# Antibody Fv mutations against a bacterial SH3b domain-containing protein

Target, a bacterial SH3b domain-containing protein: MSRTIAASMLAICLAVPSLARAEADGPDSWAVTGVAGNDVLNIRAQPNATARIVGVIPPDGRDLANLGCTGIPSFAQWEQMSERARRAAGANRWCRIRYRDTEGWVRGKFLAEGS

Starting Fv, numbered sequentially along each chain: VH: EVQLQQSGAELVKPGASVKLSCTASGFTITSVPMHWVKQRPEQGLEWIGRIFPKDGDTKYDPKFQGKATITADTSSNTAYLQLSSLTSEDTAVYYCARLQVKIYWGQGTTLTVSS VL: DIVLTQSQKFMSTSVGDRVSVTCKASQNIDDMLAWYQQKPGQSPKALIYSASNRASGVPDRFTGSGSGTDFTLTISNVQSEDLAEYFCQQSFDWPFTFGGGTKLEIK

Structure prediction before any mutation:
Amino acid sequence: MSRTIAASMLAICLAVPSLARAEADGPDSWAVTGVAGNDVLNIRAQPNATARIVGVIPPDGRDLANLGCTGIPSFAQWEQMSERARRAAGANRWCRIRYRDTEGWVRGKFLAEGS
Amino acid sequence: EVQLQQSGAELVKPGASVKLSCTASGFTITSVPMHWVKQRPEQGLEWIGRIFPKDGDTKYDPKFQGKATITADTSSNTAYLQLSSLTSEDTAVYYCARLQVKIYWGQGTTLTVSS
Amino acid sequence: DIVLTQSQKFMSTSVGDRVSVTCKASQNIDDMLAWYQQKPGQSPKALIYSASNRASGVPDRFTGSGSGTDFTLTISNVQSEDLAEYFCQQSFDWPFTFGGGTKLEIK
Repeated sequence: MSRTIAASMLAICLAVPSLARAEADGPDSWAVTGVAGNDVLNIRAQPNATARIVGVIPPDGRDLANLGCTGIPSFAQWEQMSERARRAAGANRWCRIRYRDTEGWVRGKFLAEGS
Repeated sequence: EVQLQQSGAELVKPGASVKLSCTASGFTITSVPMHWVKQRPEQGLEWIGRIFPKDGDTKYDPKFQGKATITADTSSNTAYLQLSSLTSEDTAVYYCARLQVKIYWGQGTTLTVSS
Repeated sequence: DIVLTQSQKFMSTSVGDRVSVTCKASQNIDDMLAWYQQKPGQSPKALIYSASNRASGVPDRFTGSGSGTDFTLTISNVQSEDLAEYFCQQSFDWPFTFGGGTKLEIK
């Protein structure tokens, strides 16, 4: 099954029924990615890198509720995009999340699908 | 298929309380915010508030503080809106919805407050 | 609170025309704006989310554009079934707010 799904992922960029396929706006929850083990992911009050930090998430943080992102490609654009283009678009956006009792904004490049 | 099935129409007297329900199918409400919206012809659509069912955290428009109480029961996949001290101003259609990621609306519940 | 202003309460058009419904936010909301269609006696139906993304099952004659404070829903090749009220809604900050609505009439 996973190898068939992996082989279908090239075709899947066009047709796979999954949270990622059906939702250019992302999954219901995120996990942290791309944060060094001795660092943290800052949660910002506003969707920009100079905004006040309102909280932090550890590098292995999970269960970040997806509360919506800026810069989401349309479903039609998403279907036409290469995997590289999809990753670039996701990396450059800001996403509102809730981690435990803290709500705020993080850069999309630090978010991956996960629970 | 995602559905938000709301409880039936209510006819109640001023001063009473009412509890409206919204049962989700096609997704689990536990980790997504659930919203309530009021609609009156002259006042349009008004956001009441939302709940994160996982921990019961709520946020309300100040206009509804003290009027509305939003709760959820994750075991029945149901969100609730309780309205207290009913007046004629509470006569409206009430919707439950997801409004941020994956937008879905319930069919609405008509509440009539009448002597 | 973020105020969304739909300056046109009513608009009239003909089948086959192109019409644009506008929504202006009182502050920057990036692209966190949705458009809804509501027909009499029905619940709102999502047309556009994130300013320009068509919801599933929405005909491609509905397009959304704009970011920041100025947003537009464009309906090309208007059909008789597009007779409805159209609302914008922001999800940038609490409390969420809606525009006052624009009723589209087909003459």

All structures and outcomes here are computed predictions, and none has been tested experimentally.

## Round 1: heavy-chain p.Asp55Asn

Computed binding goes down sharply with p.Asp55Asn. In the template, the best design so far, this CDR-H2 aspartate forms a salt bridge with target Arg98. Asparagine has nearly the same shape but no charge, and the mutant cannot be placed reliably on the target, which suggests that the charge matters.

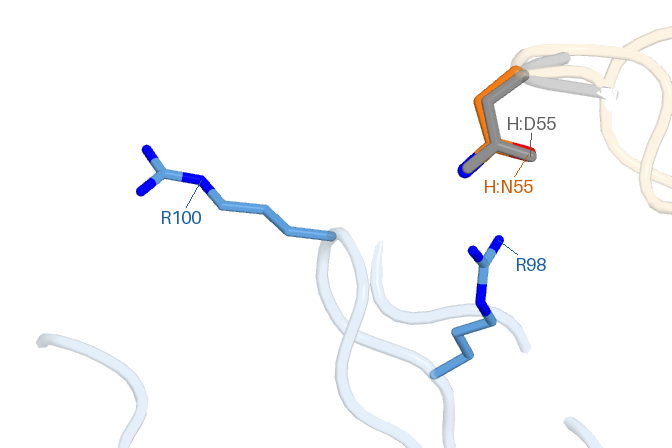
Heavy-chain p.Asp55Asn overlaid on the template's pose near target Arg98 and Arg100, with the old side chain gray, the new one orange and target residues blue. Each close-up shows one of several predicted models, with close polar atoms joined by dashes; the discussion ignores those that don't recur across predictions.

## Round 2: heavy-chain p.Lys54Asn

The p.Lys54Asn mutation is predicted to be strongly deleterious. Lys54, also in CDR-H2, only grazes target Asp63, yet without it no dependable binding mode emerges. Lost attraction between opposite charges may contribute, but so faint a contact does not explain so large an effect.

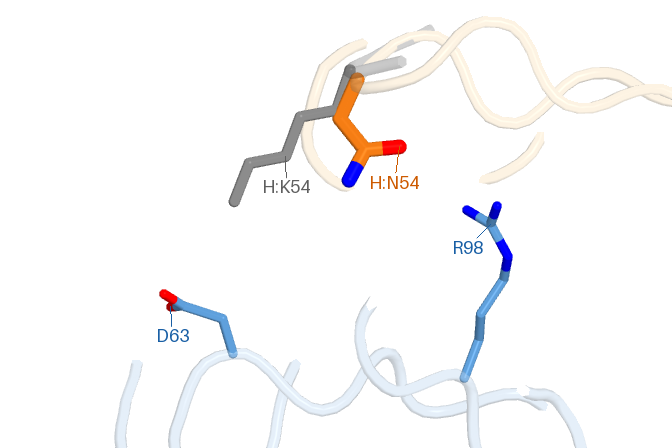
Heavy-chain p.Lys54Asn overlaid on the template's pose, with target Asp63 and Arg98.

## Round 3: heavy-chain p.Arg50Leu

With p.Arg50Leu, computed binding drops steeply. Arg50 reaches from CDR-H2 to make a salt bridge with Glu103 on a target strand. Leucine is shorter and offers a carboxylate neither charge nor hydrogen bonds, a likely reason the complex becomes uncertain.

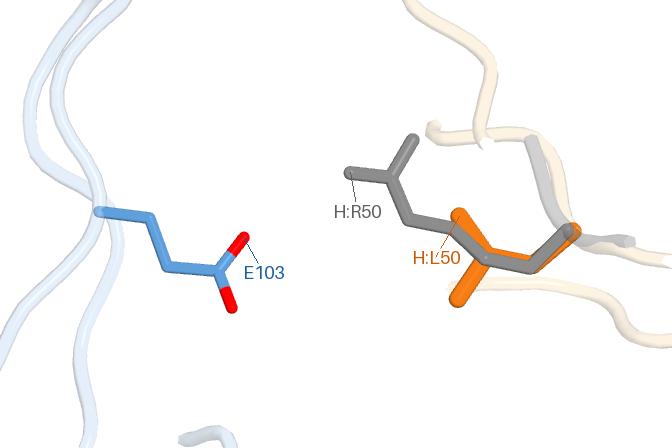
Heavy-chain p.Arg50Leu overlaid on the template's pose, with target Glu103.

## Round 4: heavy-chain p.Gln100Asn

Computed binding goes up with p.Gln100Asn, and this mutant becomes the template. In CDR-H3, Gln100 rests against target Leu67 and hydrogen-bonds to its backbone. Asparagine keeps both interactions with one less methylene, while light-chain Met32 gains a contact with target Cys69. The shorter amide may let the surfaces settle closer together, and it has less flexibility to lose on binding.

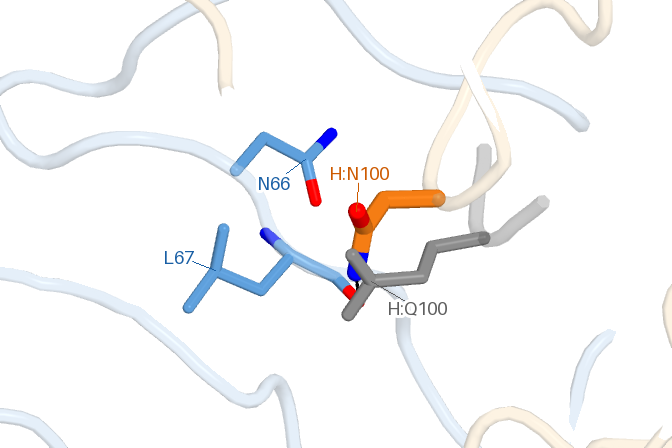
Heavy-chain p.Gln100Asn with target Asn66 and Leu67.

## Round 5: light-chain p.Met32Gly

Next, p.Met32Gly is predicted to be highly deleterious. This CDR-L1 methionine lies against target Gly68, Cys69, Thr70 and Trp105, a patch that suits a long, pliable, nonpolar side chain. Glycine probably leaves a gap there and may loosen the loop. No credible arrangement of the complex remains.

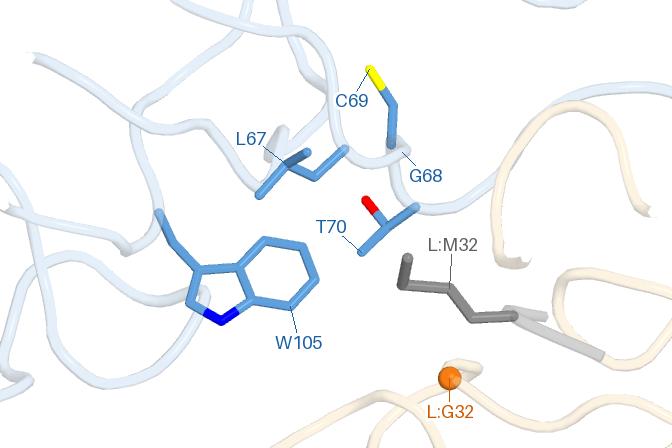
Light-chain p.Met32Gly with target Leu67, Gly68, Cys69, Thr70 and Trp105.

## Round 6: heavy-chain p.Phe52Glu

Computed binding falls far below the template's with p.Phe52Glu. The CDR-H2 phenylalanine sits against target Leu67 and Arg98. Glutamate could in principle pair with that arginine, but the mutant has no well-defined placement, suggesting that charge cannot replace the ring's nonpolar surface.

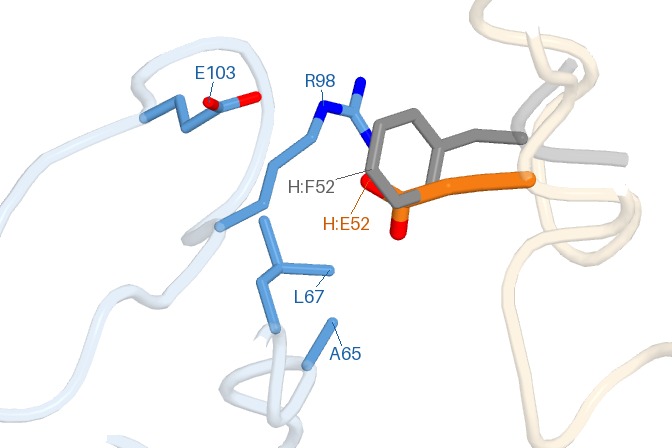
Heavy-chain p.Phe52Glu with target Ala65, Leu67, Arg98 and Glu103.

## Round 7: heavy-chain p.Phe52Gly

At the same position, p.Phe52Gly is also predicted to be strongly deleterious. Nothing is left to cover target Leu67 and Arg98, and the docking is again unreliable. Since glycine adds no charge, losing the ring seems enough to do the damage.

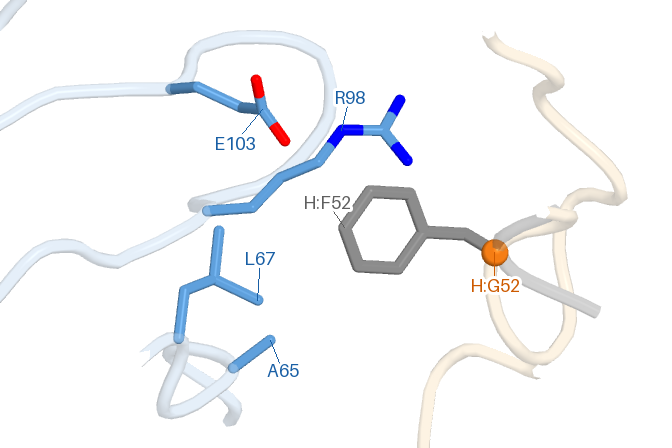
Heavy-chain p.Phe52Gly overlaid on the template's pose, with target Ala65, Leu67, Arg98 and Glu103.

## Round 8: heavy-chain p.Phe52Tyr

The p.Phe52Tyr mutation sends computed binding down sharply. Tyrosine keeps an aromatic ring for target Leu67 and Arg98, yet yields no trustworthy complex. Its hydroxyl may be crowded or buried without a partner. Together, the three substitutions suggest a snug site that prefers a wholly nonpolar ring.

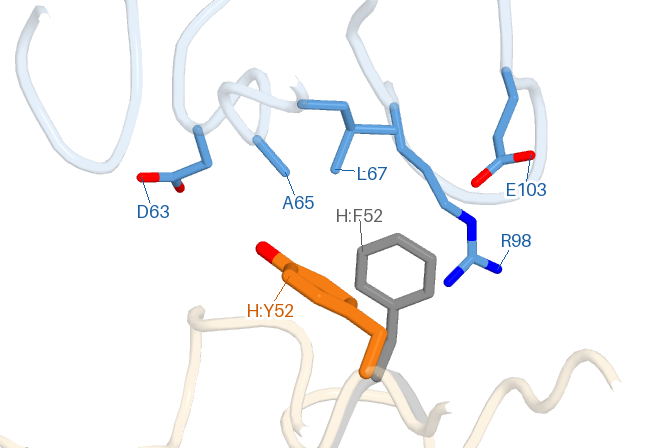
Heavy-chain p.Phe52Tyr overlaid on the template's pose, with target Asp63, Ala65, Leu67, Arg98 and Glu103.

## Round 9: heavy-chain p.Arg50Val

For p.Arg50Val, the predicted effect is severely deleterious. Like leucine, valine cannot form the salt bridge to target Glu103, and the Fv's position becomes uncertain. Both results point to a need for arginine's charge, its reach, or both.

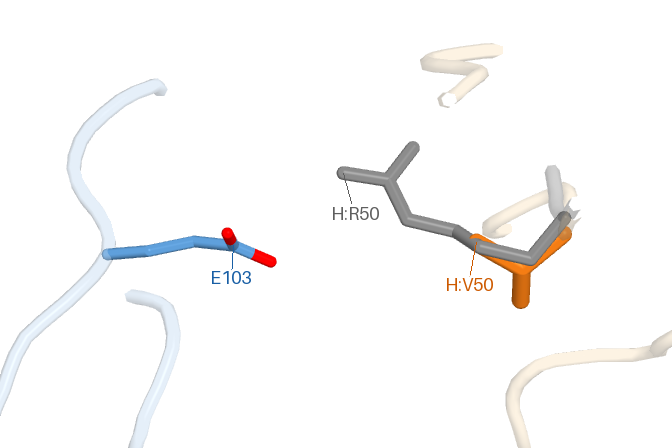
Heavy-chain p.Arg50Val overlaid on the template's pose, with target Glu103.

## Round 10: heavy-chain p.Arg98His

Computed binding goes down a long way with p.Arg98His. Heavy-chain Arg98, in CDR-H3, forms a salt bridge with Asp28 in a target loop, whereas the shorter, mostly uncharged histidine only brushes it. Heavy-chain Lys102 loses its own bridge to that aspartate too, so the disturbance appears to spread beyond the mutated residue.

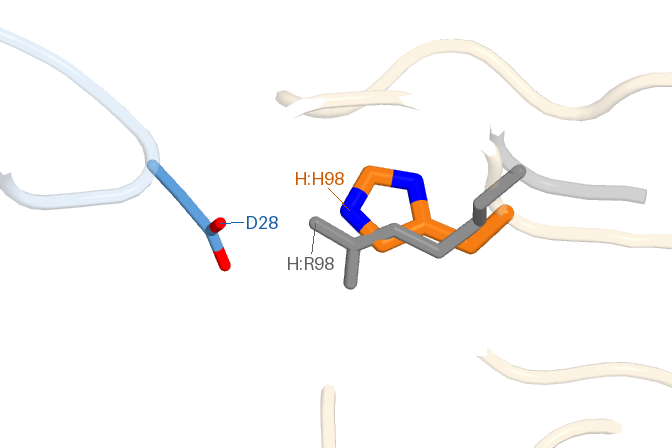
Heavy-chain p.Arg98His with target Asp28.

## Round 11: light-chain p.Arg54Ile

The p.Arg54Ile mutation is predicted to be neutral, so the template stays. This CDR-L2 arginine has only a glancing contact with target Phe75, and isoleucine makes no lasting one. Light-chain Ser52 also slips off target Ser74. This edge of the interface seems to contribute little.

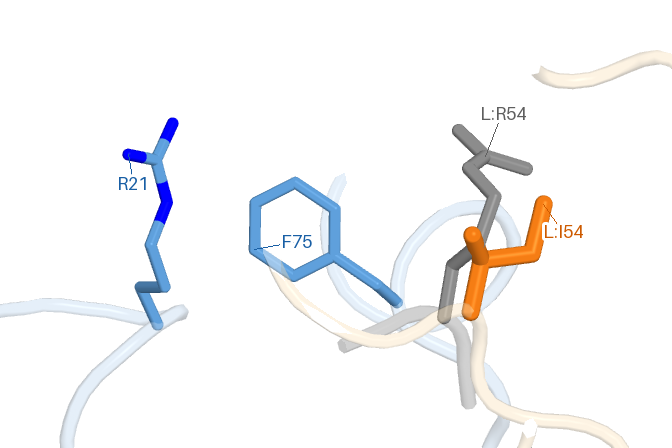
Light-chain p.Arg54Ile with target Arg21 and Phe75.

## Round 12: heavy-chain p.Asp55Ser

With p.Asp55Ser, computed binding goes down heavily. Serine removes the salt bridge to target Arg98, and no convincing complex is found. Two neutral polar residues have now fared alike here, so hydrogen-bonding ability seems a poor substitute for the carboxylate.

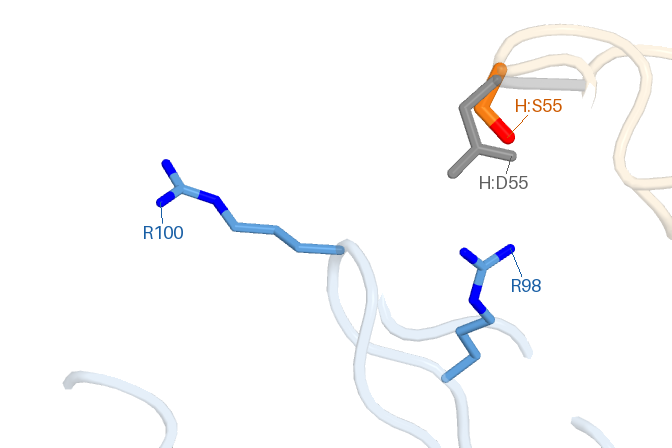
Heavy-chain p.Asp55Ser overlaid on the template's pose, with target Arg98 and Arg100.

## Round 13: heavy-chain p.Arg98Met

Computed binding is about unchanged by p.Arg98Met, which is not carried forward. Methionine gives up the bridge to target Asp28 and has no persistent target contact, while light-chain Tyr49 loses touch with target Asp25.

This position's salt bridge therefore looks dispensable. Unlike histidine, methionine leaves heavy-chain Lys102 paired with target Asp28, perhaps because its flexible, unbranched chain fits the arginine's space better than a ring does.

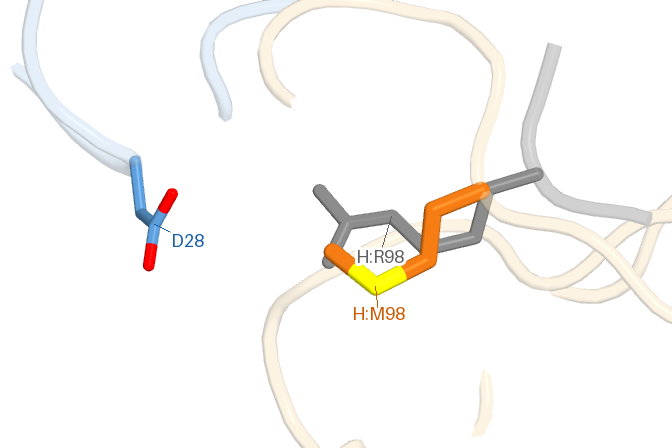
Heavy-chain p.Arg98Met with target Asp28.

## Round 14: light-chain p.Asp93Glu

The p.Asp93Glu mutation is predicted to be strongly deleterious. Asp93 in CDR-L3 makes a salt bridge with target Arg96. Glutamate preserves the charge, but the mutant does not dock with any certainty. Its extra methylene may misplace the carboxylate or upset the loop.

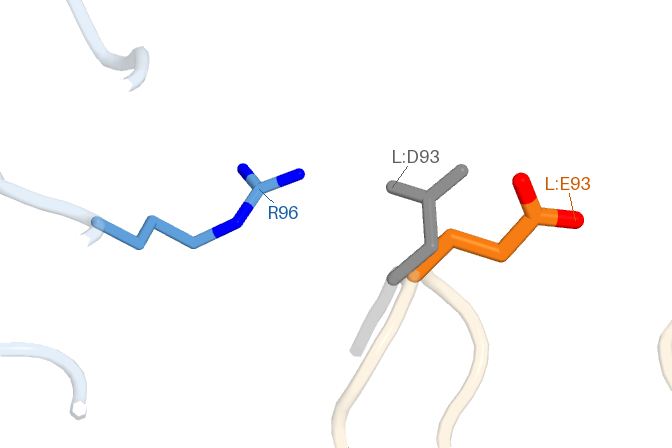
Light-chain p.Asp93Glu overlaid on the template's pose, with target Arg96.

## Round 15: light-chain p.Asp30Tyr

The p.Asp30Tyr mutation is predicted to be beneficial and joins heavy-chain Asn100 in the template. In CDR-L1, Asp30 touches target Thr70 without forming a salt bridge. Tyrosine keeps that contact and also reaches target Pro47. Aromatic rings sit well against proline, and the added surface plausibly accounts for the gain, even though light-chain Tyr49 loses its contact with target Asp25.

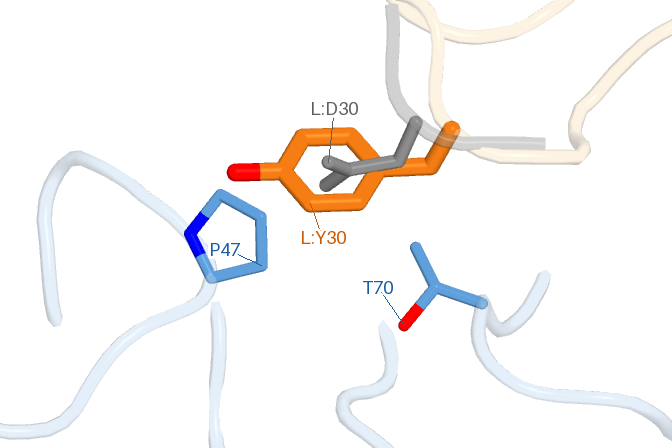
Light-chain p.Asp30Tyr with target Pro47 and Thr70.

## Round 16: light-chain p.Tyr49Glu

Computed binding holds roughly level with p.Tyr49Glu, and the template is kept. This framework tyrosine leans on target Ala24, while glutamate finds no stable partner. Heavy-chain Lys102 loses a hydrogen bond to the backbone of target Gly26, and light-chain Ser50 and Ser52 part from target Ile72 and Ser74, respectively. These contacts appear to be secondary.

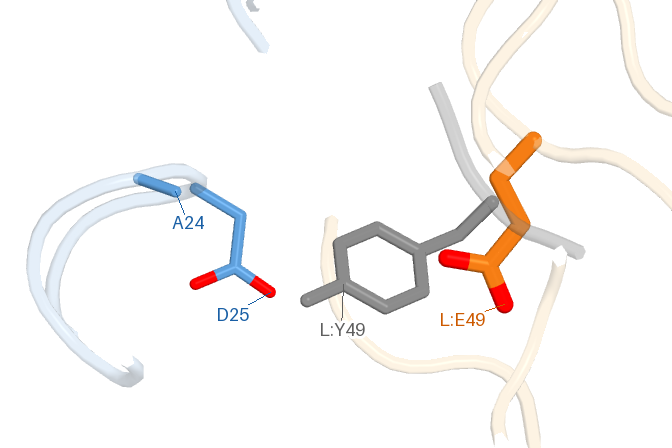
Light-chain p.Tyr49Glu with target Ala24 and Asp25.

## The resulting design

The best design is heavy-chain p.Gln100Asn + light-chain p.Asp30Tyr. Its computed binding is far above that of the starting Fv, and its interface is predicted with confidence.

Final sequence: VH: EVQLQQSGAELVKPGASVKLSCTASGFTITSVPMHWVKQRPEQGLEWIGRIFPKDGDTKYDPKFQGKATITADTSSNTAYLQLSSLTSEDTAVYYCARLNVKIYWGQGTTLTVSS VL: DIVLTQSQKFMSTSVGDRVSVTCKASQNIYDMLAWYQQKPGQSPKALIYSASNRASGVPDRFTGSGSGTDFTLTISNVQSEDLAEYFCQQSFDWPFTFGGGTKLEIK

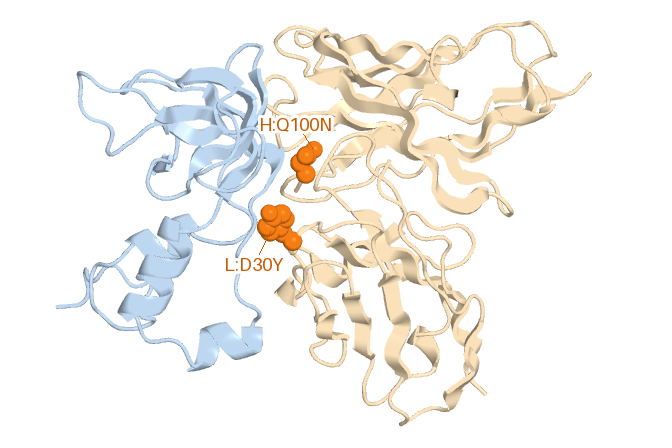
The whole final complex, with the target pale blue, the Fv pale orange and the side chains that differ from the start as orange spheres.

## What this target wants from a binder

The predictions favor well-placed charges facing the target's strands. In the final design, heavy-chain Arg50 pairs with target Glu103, heavy-chain Lys54 with target Asp63, heavy-chain Asp55 with target Arg98, and light-chain Asp93 with target Arg96.

They also favor close nonpolar contact: phenylalanine at heavy-chain 52 against target Leu67 and Arg98, methionine at light-chain 32 against target Trp105 and Gly68 to Thr70, and tyrosine at light-chain 30 beside target Pro47. At heavy-chain 100, the shorter amide of asparagine is preferred for meeting the backbone of target Leu67.

Light-chain 49 and 54 each tolerate the substitution tried, and heavy-chain 98 accepts methionine but not histidine. The predictions argue against neutralizing the CDR-H2 charges, replacing heavy-chain Phe52 or light-chain Met32 with glycine, and assuming that similar residues are interchangeable: one added hydroxyl at heavy-chain 52 or one added methylene at light-chain 93 is enough to cut computed binding sharply.